Designing an antibody Fv against a Burkholderia DUF3562 domain-containing protein

Target sequence (residues written without a prefix): MHQDTLFDSLLAAARRRSITEGEVMHMLDDEIARLADGARIHDYLRVIAIRRVRERIVSHARAADEAHARRPGAR

Starting Fv (heavy chain H: and light chain L:, each numbered sequentially): VH: EVQLVESGGGLVQPGGSLRLSCAASGYRISKYALHWVRQAPGKGLEWIGGIRPGSGNTIFSPKFKGRFTISADTSKNTAYLQMNSLRAEDTAVYYCARAGFFQRFPYWGQGTLVTVSS VL: DIQMTQSPSSLSASVGDRVTITCRASSSISKYYLHWYQQKPGKAPKLLIYSASVLESGVPSRFSGSRSGTDFTLTISSLQPEDFATYYCQQAYSGTTFGQGTKVEIK

Co-folded model of the target and the binder:
Amino acid sequence: MHQDTLFDSLLAAARRRSITEGEVMHMLDDEIARLADGARIHDYLRVIAIRRVRERIVSHARAADEAHARRPGAR
Amino acid sequence: EVQLVESGGGLVQPGGSLRLSCAASGYRISKYALHWVRQAPGKGLEWIGGIRPGSGNTIFSPKFKGRFTISADTSKNTAYLQMNSLRAEDTAVYYCARAGFFQRFPYWGQGTLVTVSS
Amino acid sequence: DIQMTQSPSSLSASVGDRVTITCRASSSISKYYLHWYQQKPGKAPKLLIYSASVLESGVPSRFSGSRSGTDFTLTISSLQPEDFATYYCQQAYSGTTFGQGTKVEIK
Repeated sequence: MHQDTLFDSLLAAARRRSITEGEVMHMLDDEIARLADGARIHDYLRVIAIRRVRERIVSHARAADEAHARRPGAR
Repeated sequence: EVQLVESGGGLVQPGGSLRLSCAASGYRISKYALHWVRQAPGKGLEWIGGIRPGSGNTIFSPKFKGRFTISADTSKNTAYLQMNSLRAEDTAVYYCARAGFFQRFPYWGQGTLVTVSS
Repeated sequence: DIQMTQSPSSLSASVGDRVTITCRASSSISKYYLHWYQQKPGKAPKLLIYSASVLESGVPSRFSGSRSGTDFTLTISSLQPEDFATYYCQQAYSGTTFGQGTKVEIK
């Protein structure tokens, strides 16, 4: 059940950024499509997809925070 | 908007063959797996199998392996179900559905009826 | 080869009733591979709930899903006229198997 724990972590990260479960599933649909070219969907590909979407959500929040930090007095 | 439209259903005699089409619009079929599910009149849903059109890789319910084949033509944005050696118990509405993560089916076509009768 | 035993096969209910439908998996499956569909006569199935408990977009909050062990439950907290339909569970953990369906009819 390692996949289940990782997915729960992804959902928790998404909730903190007000990203819906539907949006997360769309991101995962897109990511698995990229990874599965020419191959069956094995459990390890799903784990990789979940990790990459989680990284993207965290990265997007970091980039937004950095953009705000560059603007003096921005609120 | 994502749409799936099945066609090619009709009346066929036992022992006959039929090819069904699933025409997709609103996305490229090479991007997502596409599955076939059937429903006999008054009965439940029965999974047949699926394809990843980009690779051509297929998966089948053990029940249908050997008699049915699934293919796709990405240039026509269309998937196909080839059914051979048809029997009366193959009478059903045949649906195509687009798979998402965890193999949930958020998009379905309207279905096409296949009747296998003498 | 995972079988899904759905119960009841049919039920009669009134508008406003609480309705509970159960699918039992023949072996342990990850909850993320269990999905629920609604089907009205002459129509394709419609995804209601995916991964045991997550509502599909546009699905009313009166629908909910849960798991206890190998038992998965769909609940309609207050049945509405548009909820009279047949409901199916799907496991996608190993291939795909649907439950046999539960028909919810007007009493």

All structures and outcomes here are computed rather than measured, so every statement about binding is a prediction from a modeled interface.

Round 1. H:K31R in CDR-H1 and H:G100R in CDR-H3 together score below the starting design. H:K31 forms a salt bridge with D30 and rests against A33, while H:G100 only grazes D29. Arginine could in principle pair with either aspartate, but the variant has no reliable modeled pose, and the loss cannot be assigned to either edit.

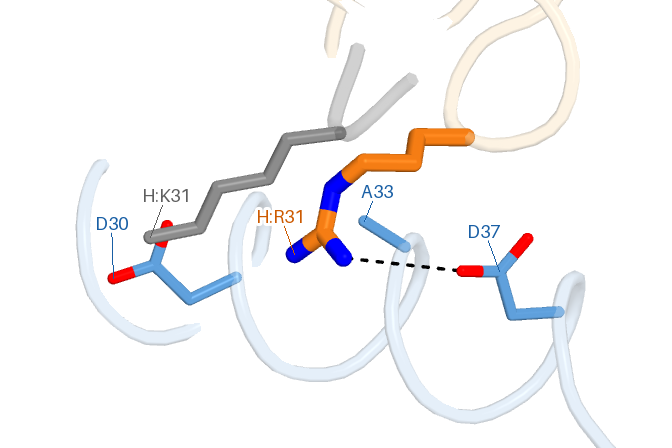
H:K31R near D30, A33 and D37, with the old side chain in gray, the new one in orange and target residues in blue. Each close-up shows one of several predicted models, with close polar atoms joined by dashes; only those that persist from model to model count as bonds in the text.

Round 2. H:R52L in CDR-H2 is predicted to weaken binding. The arginine lies against I41, a plausible partner for leucine too, yet the variant cannot be placed with confidence. A shorter, branched side chain may not reach the same surface.

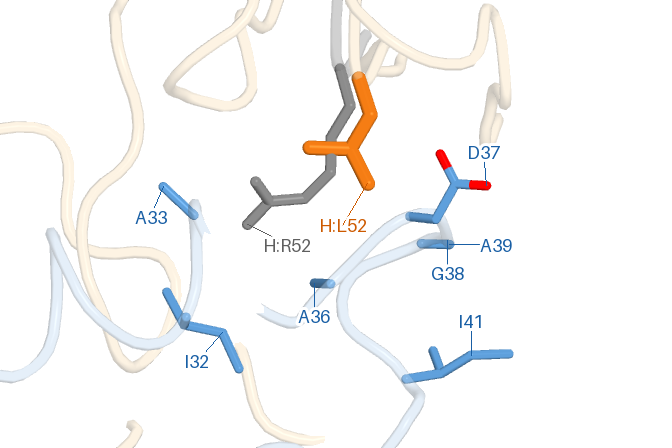
H:R52L near A39 and I41.

Round 3. L:S30G in CDR-L1 also scores below the working design, which is still the starting Fv. The serine hydrogen-bonds to D4. Glycine removes the hydroxyl and makes the backbone more flexible, and either effect could matter, though the new pose is too uncertain to tell.

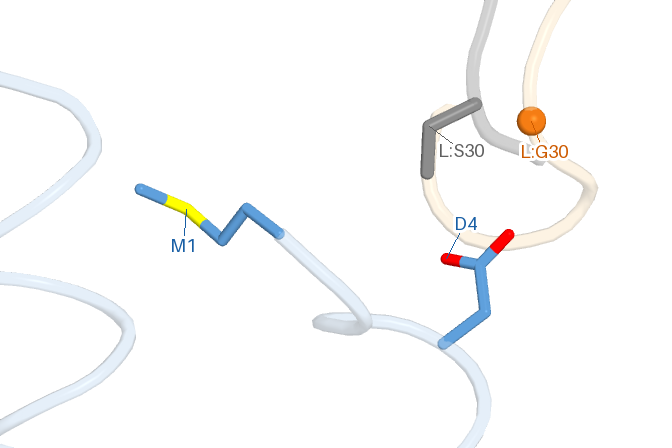
L:S30G near M1 and D4.

Round 4. With H:S55Q in CDR-H2 and H:G100S, predicted binding weakens. The original residues only brush A39 and D29, respectively, and the variant finds no dependable pose. Both edits add bulk close to the target, so crowding is a possible cause.

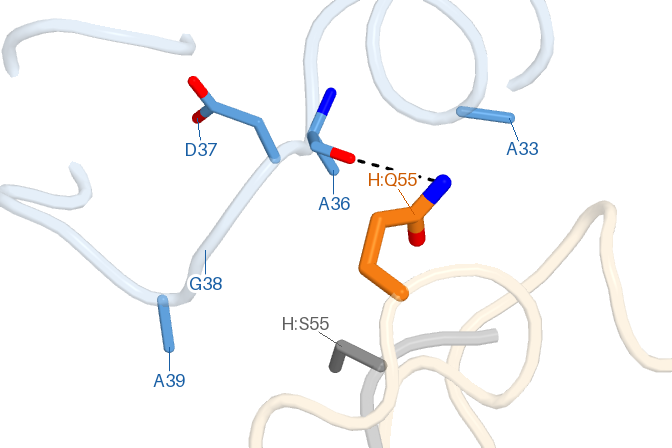
H:S55Q near G38 and A39.

Round 5. H:R52D, paired with L:Y93D in CDR-L3, scores below the working design. H:R52 gives its contact with I41 up to a short, charged residue poorly suited to nonpolar packing, while L:Y93 has no stable contact to lose. The pose is again uncertain, leaving the cause unresolved.

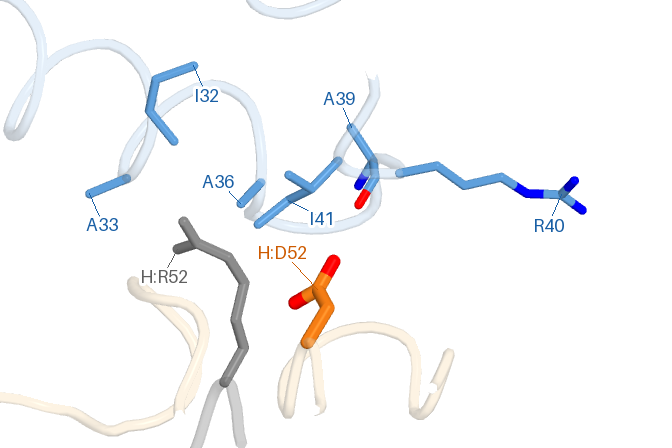
H:R52D near A39, R40 and I41.

Round 6. H:T58I in CDR-H2 and L:Y32Q in CDR-L1 score about level with the working design and are not kept. Neither residue at H:58 engages the target. L:Q32 retains the tyrosine's packing on D4 and F7 but trades its hydrogen bond to D8 for bonds to D4. L:K31 now forms a salt bridge with D8, and H:F102 gains R46, while both H:F101 and H:F102 leave M25. These exchanges appear to cancel.

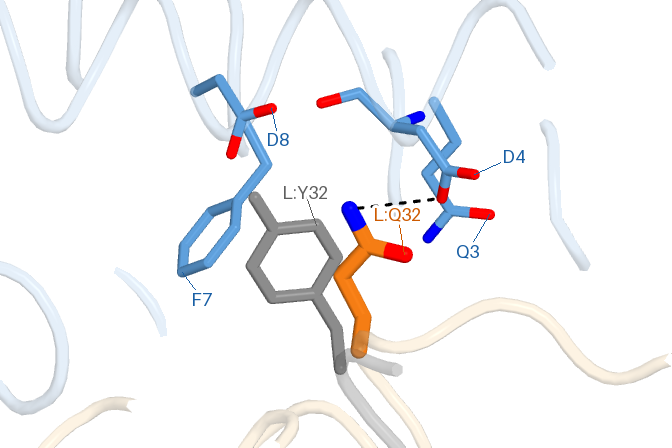
L:Y32Q near D4, F7 and D8.

Round 7. H:R52W and H:N57E, both in CDR-H2, are predicted to strengthen binding. Position H:52 shifts its packing from I41 to A39 and R40. H:N57 only skims the G38–R40 loop, whereas the glutamate lies along R40 and forms a salt bridge with it. An arginine suits both partners, offering a flat surface to an aromatic ring and a charge to a carboxylate. Their separate contributions are unknown, and both edits enter the working design.

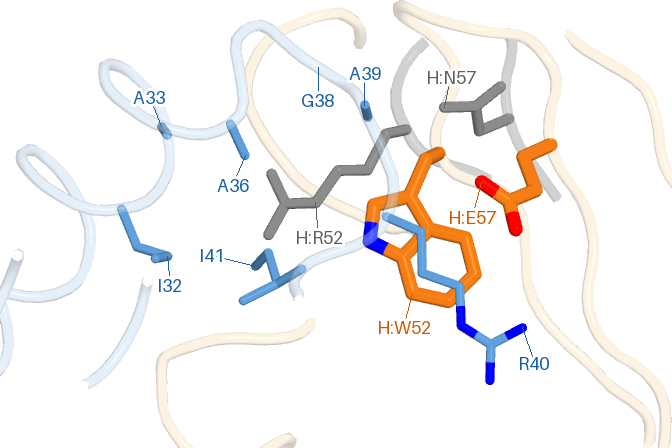
H:R52W and H:N57E near A39, R40 and I41.

Round 8. H:Q103D in CDR-H3 scores above this new working design. The glutamine makes no lasting contact, but the aspartate forms a salt bridge with R46. Because the edit is made alone, the gain belongs to it, most likely through that charge pair. It is carried forward.

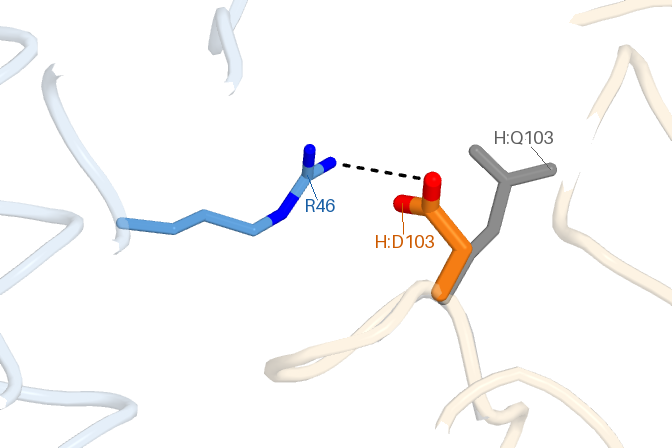
H:Q103D beside R46.

Round 9. H:W52M with H:R104Y in CDR-H3 leaves predicted binding essentially unchanged. Methionine holds A39 and exchanges R40 for I41, suggesting that a long, flexible side chain can also fit here. H:Y104 stays against M25 but cannot keep the arginine's salt bridge with D29. New hydrogen bonds from H:S55, H:E57 and H:F101, all involving backbone atoms, may compensate. Neither edit is adopted.

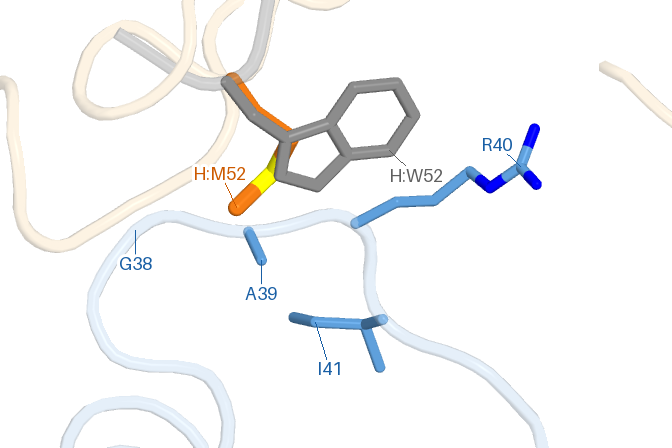
H:W52M near A39, R40 and I41.

Round 10. H:R28P in CDR-H1 and H:D103G score below the working design and are dropped. Position H:28 has no steady contact before or after, while glycine at H:103 abolishes the salt bridge with R46. Round 8 makes that loss the likelier explanation, although proline could also disturb its own loop.

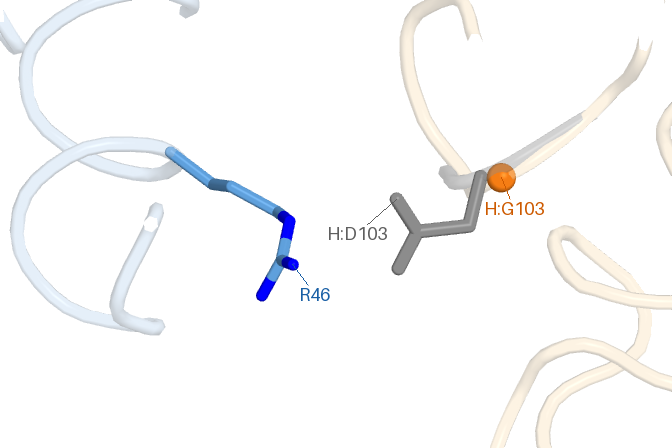
H:D103G beside R46.

Round 11. H:G54A in CDR-H2 is predicted to weaken binding sharply and is set aside. The glycine just touches G38, and one added methyl group leaves the variant without a credible pose. The loop may need a backbone conformation that favors glycine, or it may lie too close to the target to admit a side chain.

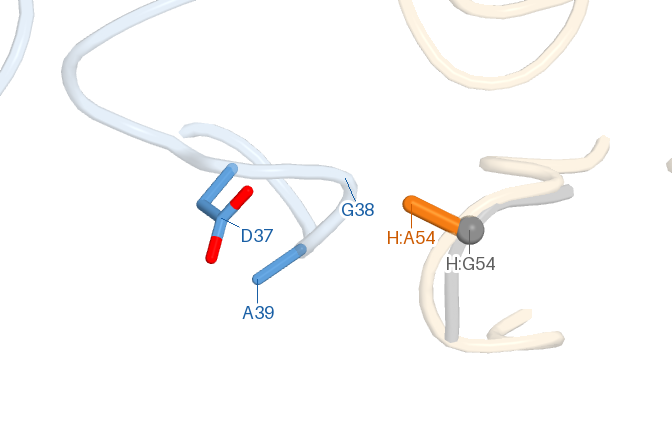
H:G54A near D37, G38 and A39, with the variant laid onto the earlier design's pose.

Round 12. H:F102T in CDR-H3 and L:Y93W together score above the working design. The smaller threonine keeps F7 and releases R46, while the tryptophan reaches M1, which the tyrosine does not. H:F101 gains packing on F7 and D29 and a backbone hydrogen bond to R46, although H:R104 loses M25 and L:Y32 and L:Y33 lose hydrogen bonds to D4 and R46. A smaller neighbor may let H:F101 seat better, but the edits are not tested apart. Both are kept.

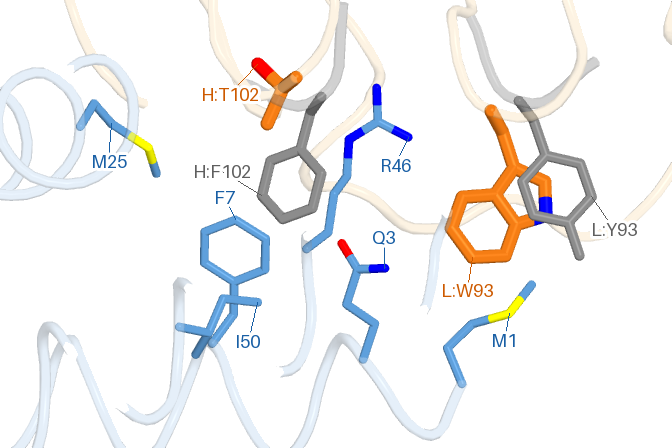
H:F102T and L:Y93W near M1, F7 and R46.

Round 13. Combining H:S55P with H:F101W in CDR-H3 scores far below the working design. Proline, which has no backbone NH, packs on A39 but loses the serine's main-chain hydrogen bond with G38. H:F101 occupies a largely nonpolar site lined by F7, L28, I32, R46, A49 and I50. Tryptophan still hydrogen-bonds to D29 but loses A49, I50 and the backbone bond to R46, and the H:D103 salt bridge disappears too. The larger ring probably fits poorly, though the proline may share responsibility. Both edits are discarded.

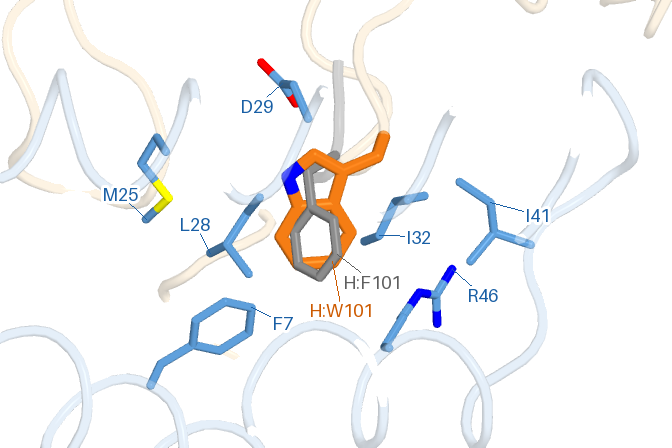
H:F101W near F7, L28, D29, I32 and R46.

Round 14. H:P106F in CDR-H3 and L:V54G in CDR-L2 are predicted to strengthen binding. Position H:106 makes no steady contact in either form. Removing the valine side chain nearly ends its contact with E21, but the framework residue L:Y50 now packs on E21 and hydrogen-bonds to the G22 backbone. Glycine may make room for the tyrosine, or H:F106 may act indirectly through loop shape. Both join the working design.

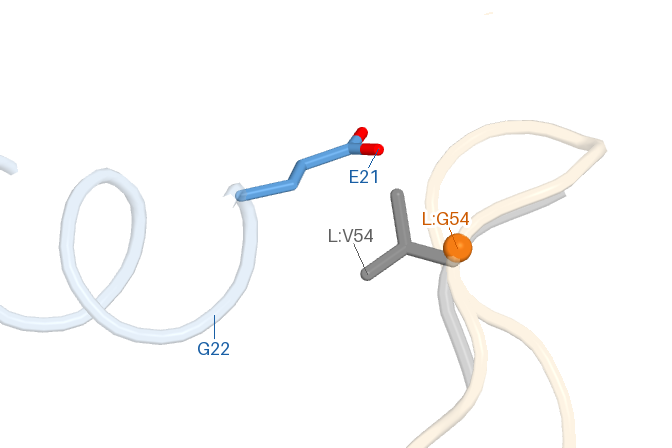
L:V54G near E21 and G22.

Round 15. H:P53A in CDR-H2 and L:W93Q score about the same as the working design and are not retained. Alanine gains a faint touch on G38, and glutamine gives up the tryptophan's packing on M1. That contact therefore seems dispensable, unless the alanine offsets its loss.

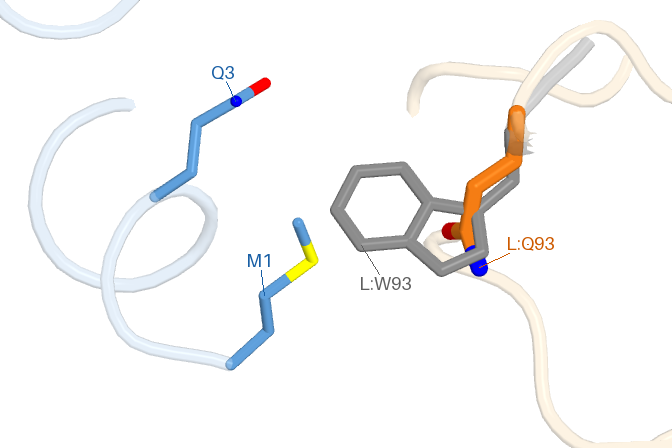
L:W93Q near M1 and Q3.

The best design overall comes from round 14 and carries H:R52W, H:N57E, H:F102T, H:Q103D, H:P106F, L:V54G and L:Y93W. It scores far above the starting Fv, with a confidently modeled interface.

Final sequence: VH: EVQLVESGGGLVQPGGSLRLSCAASGYRISKYALHWVRQAPGKGLEWIGGIWPGSGETIFSPKFKGRFTISADTSKNTAYLQMNSLRAEDTAVYYCARAGFTDRFFYWGQGTLVTVSS VL: DIQMTQSPSSLSASVGDRVTITCRASSSISKYYLHWYQQKPGKAPKLLIYSASGLESGVPSRFSGSRSGTDFTLTISSLQPEDFATYYCQQAWSGTTFGQGTKVEIK

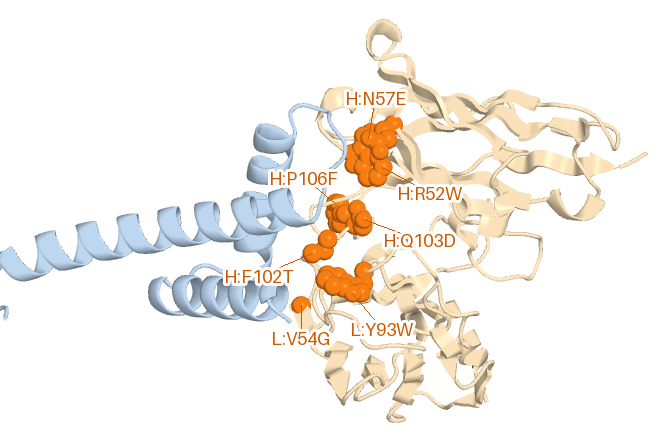
The final complex, with the target in pale blue, the binder in pale orange and side chains that differ from the start as orange spheres.

Against this target, the predictions favor a phenylalanine at H:101, set among the helical residues F7, L28, I32, A49 and I50, with a small neighbor such as threonine at H:102. They also favor acidic partners for the target's arginines: aspartate at H:103 for R46, the best-isolated gain, and glutamate at H:57 for R40. The G38–I41 loop suits tryptophan at H:52, or possibly methionine, with H:G54 and H:S55 making backbone hydrogen bonds to G38. In the light chain, the models favor a hydroxyl at L:S30 for D4, a residue at L:32 that both packs and hydrogen-bonds near D4, F7 and D8, and L:Y50 against E21, G22 and M25.

The clearest edits to avoid are alanine at H:54, leucine at H:52 and glycine at L:30, each predicted to weaken binding on its own. Aspartate at H:52 and L:93, glycine at H:103, and larger residues at H:55, H:100 and H:101 also appear unfavorable, though they are seen only in paired edits.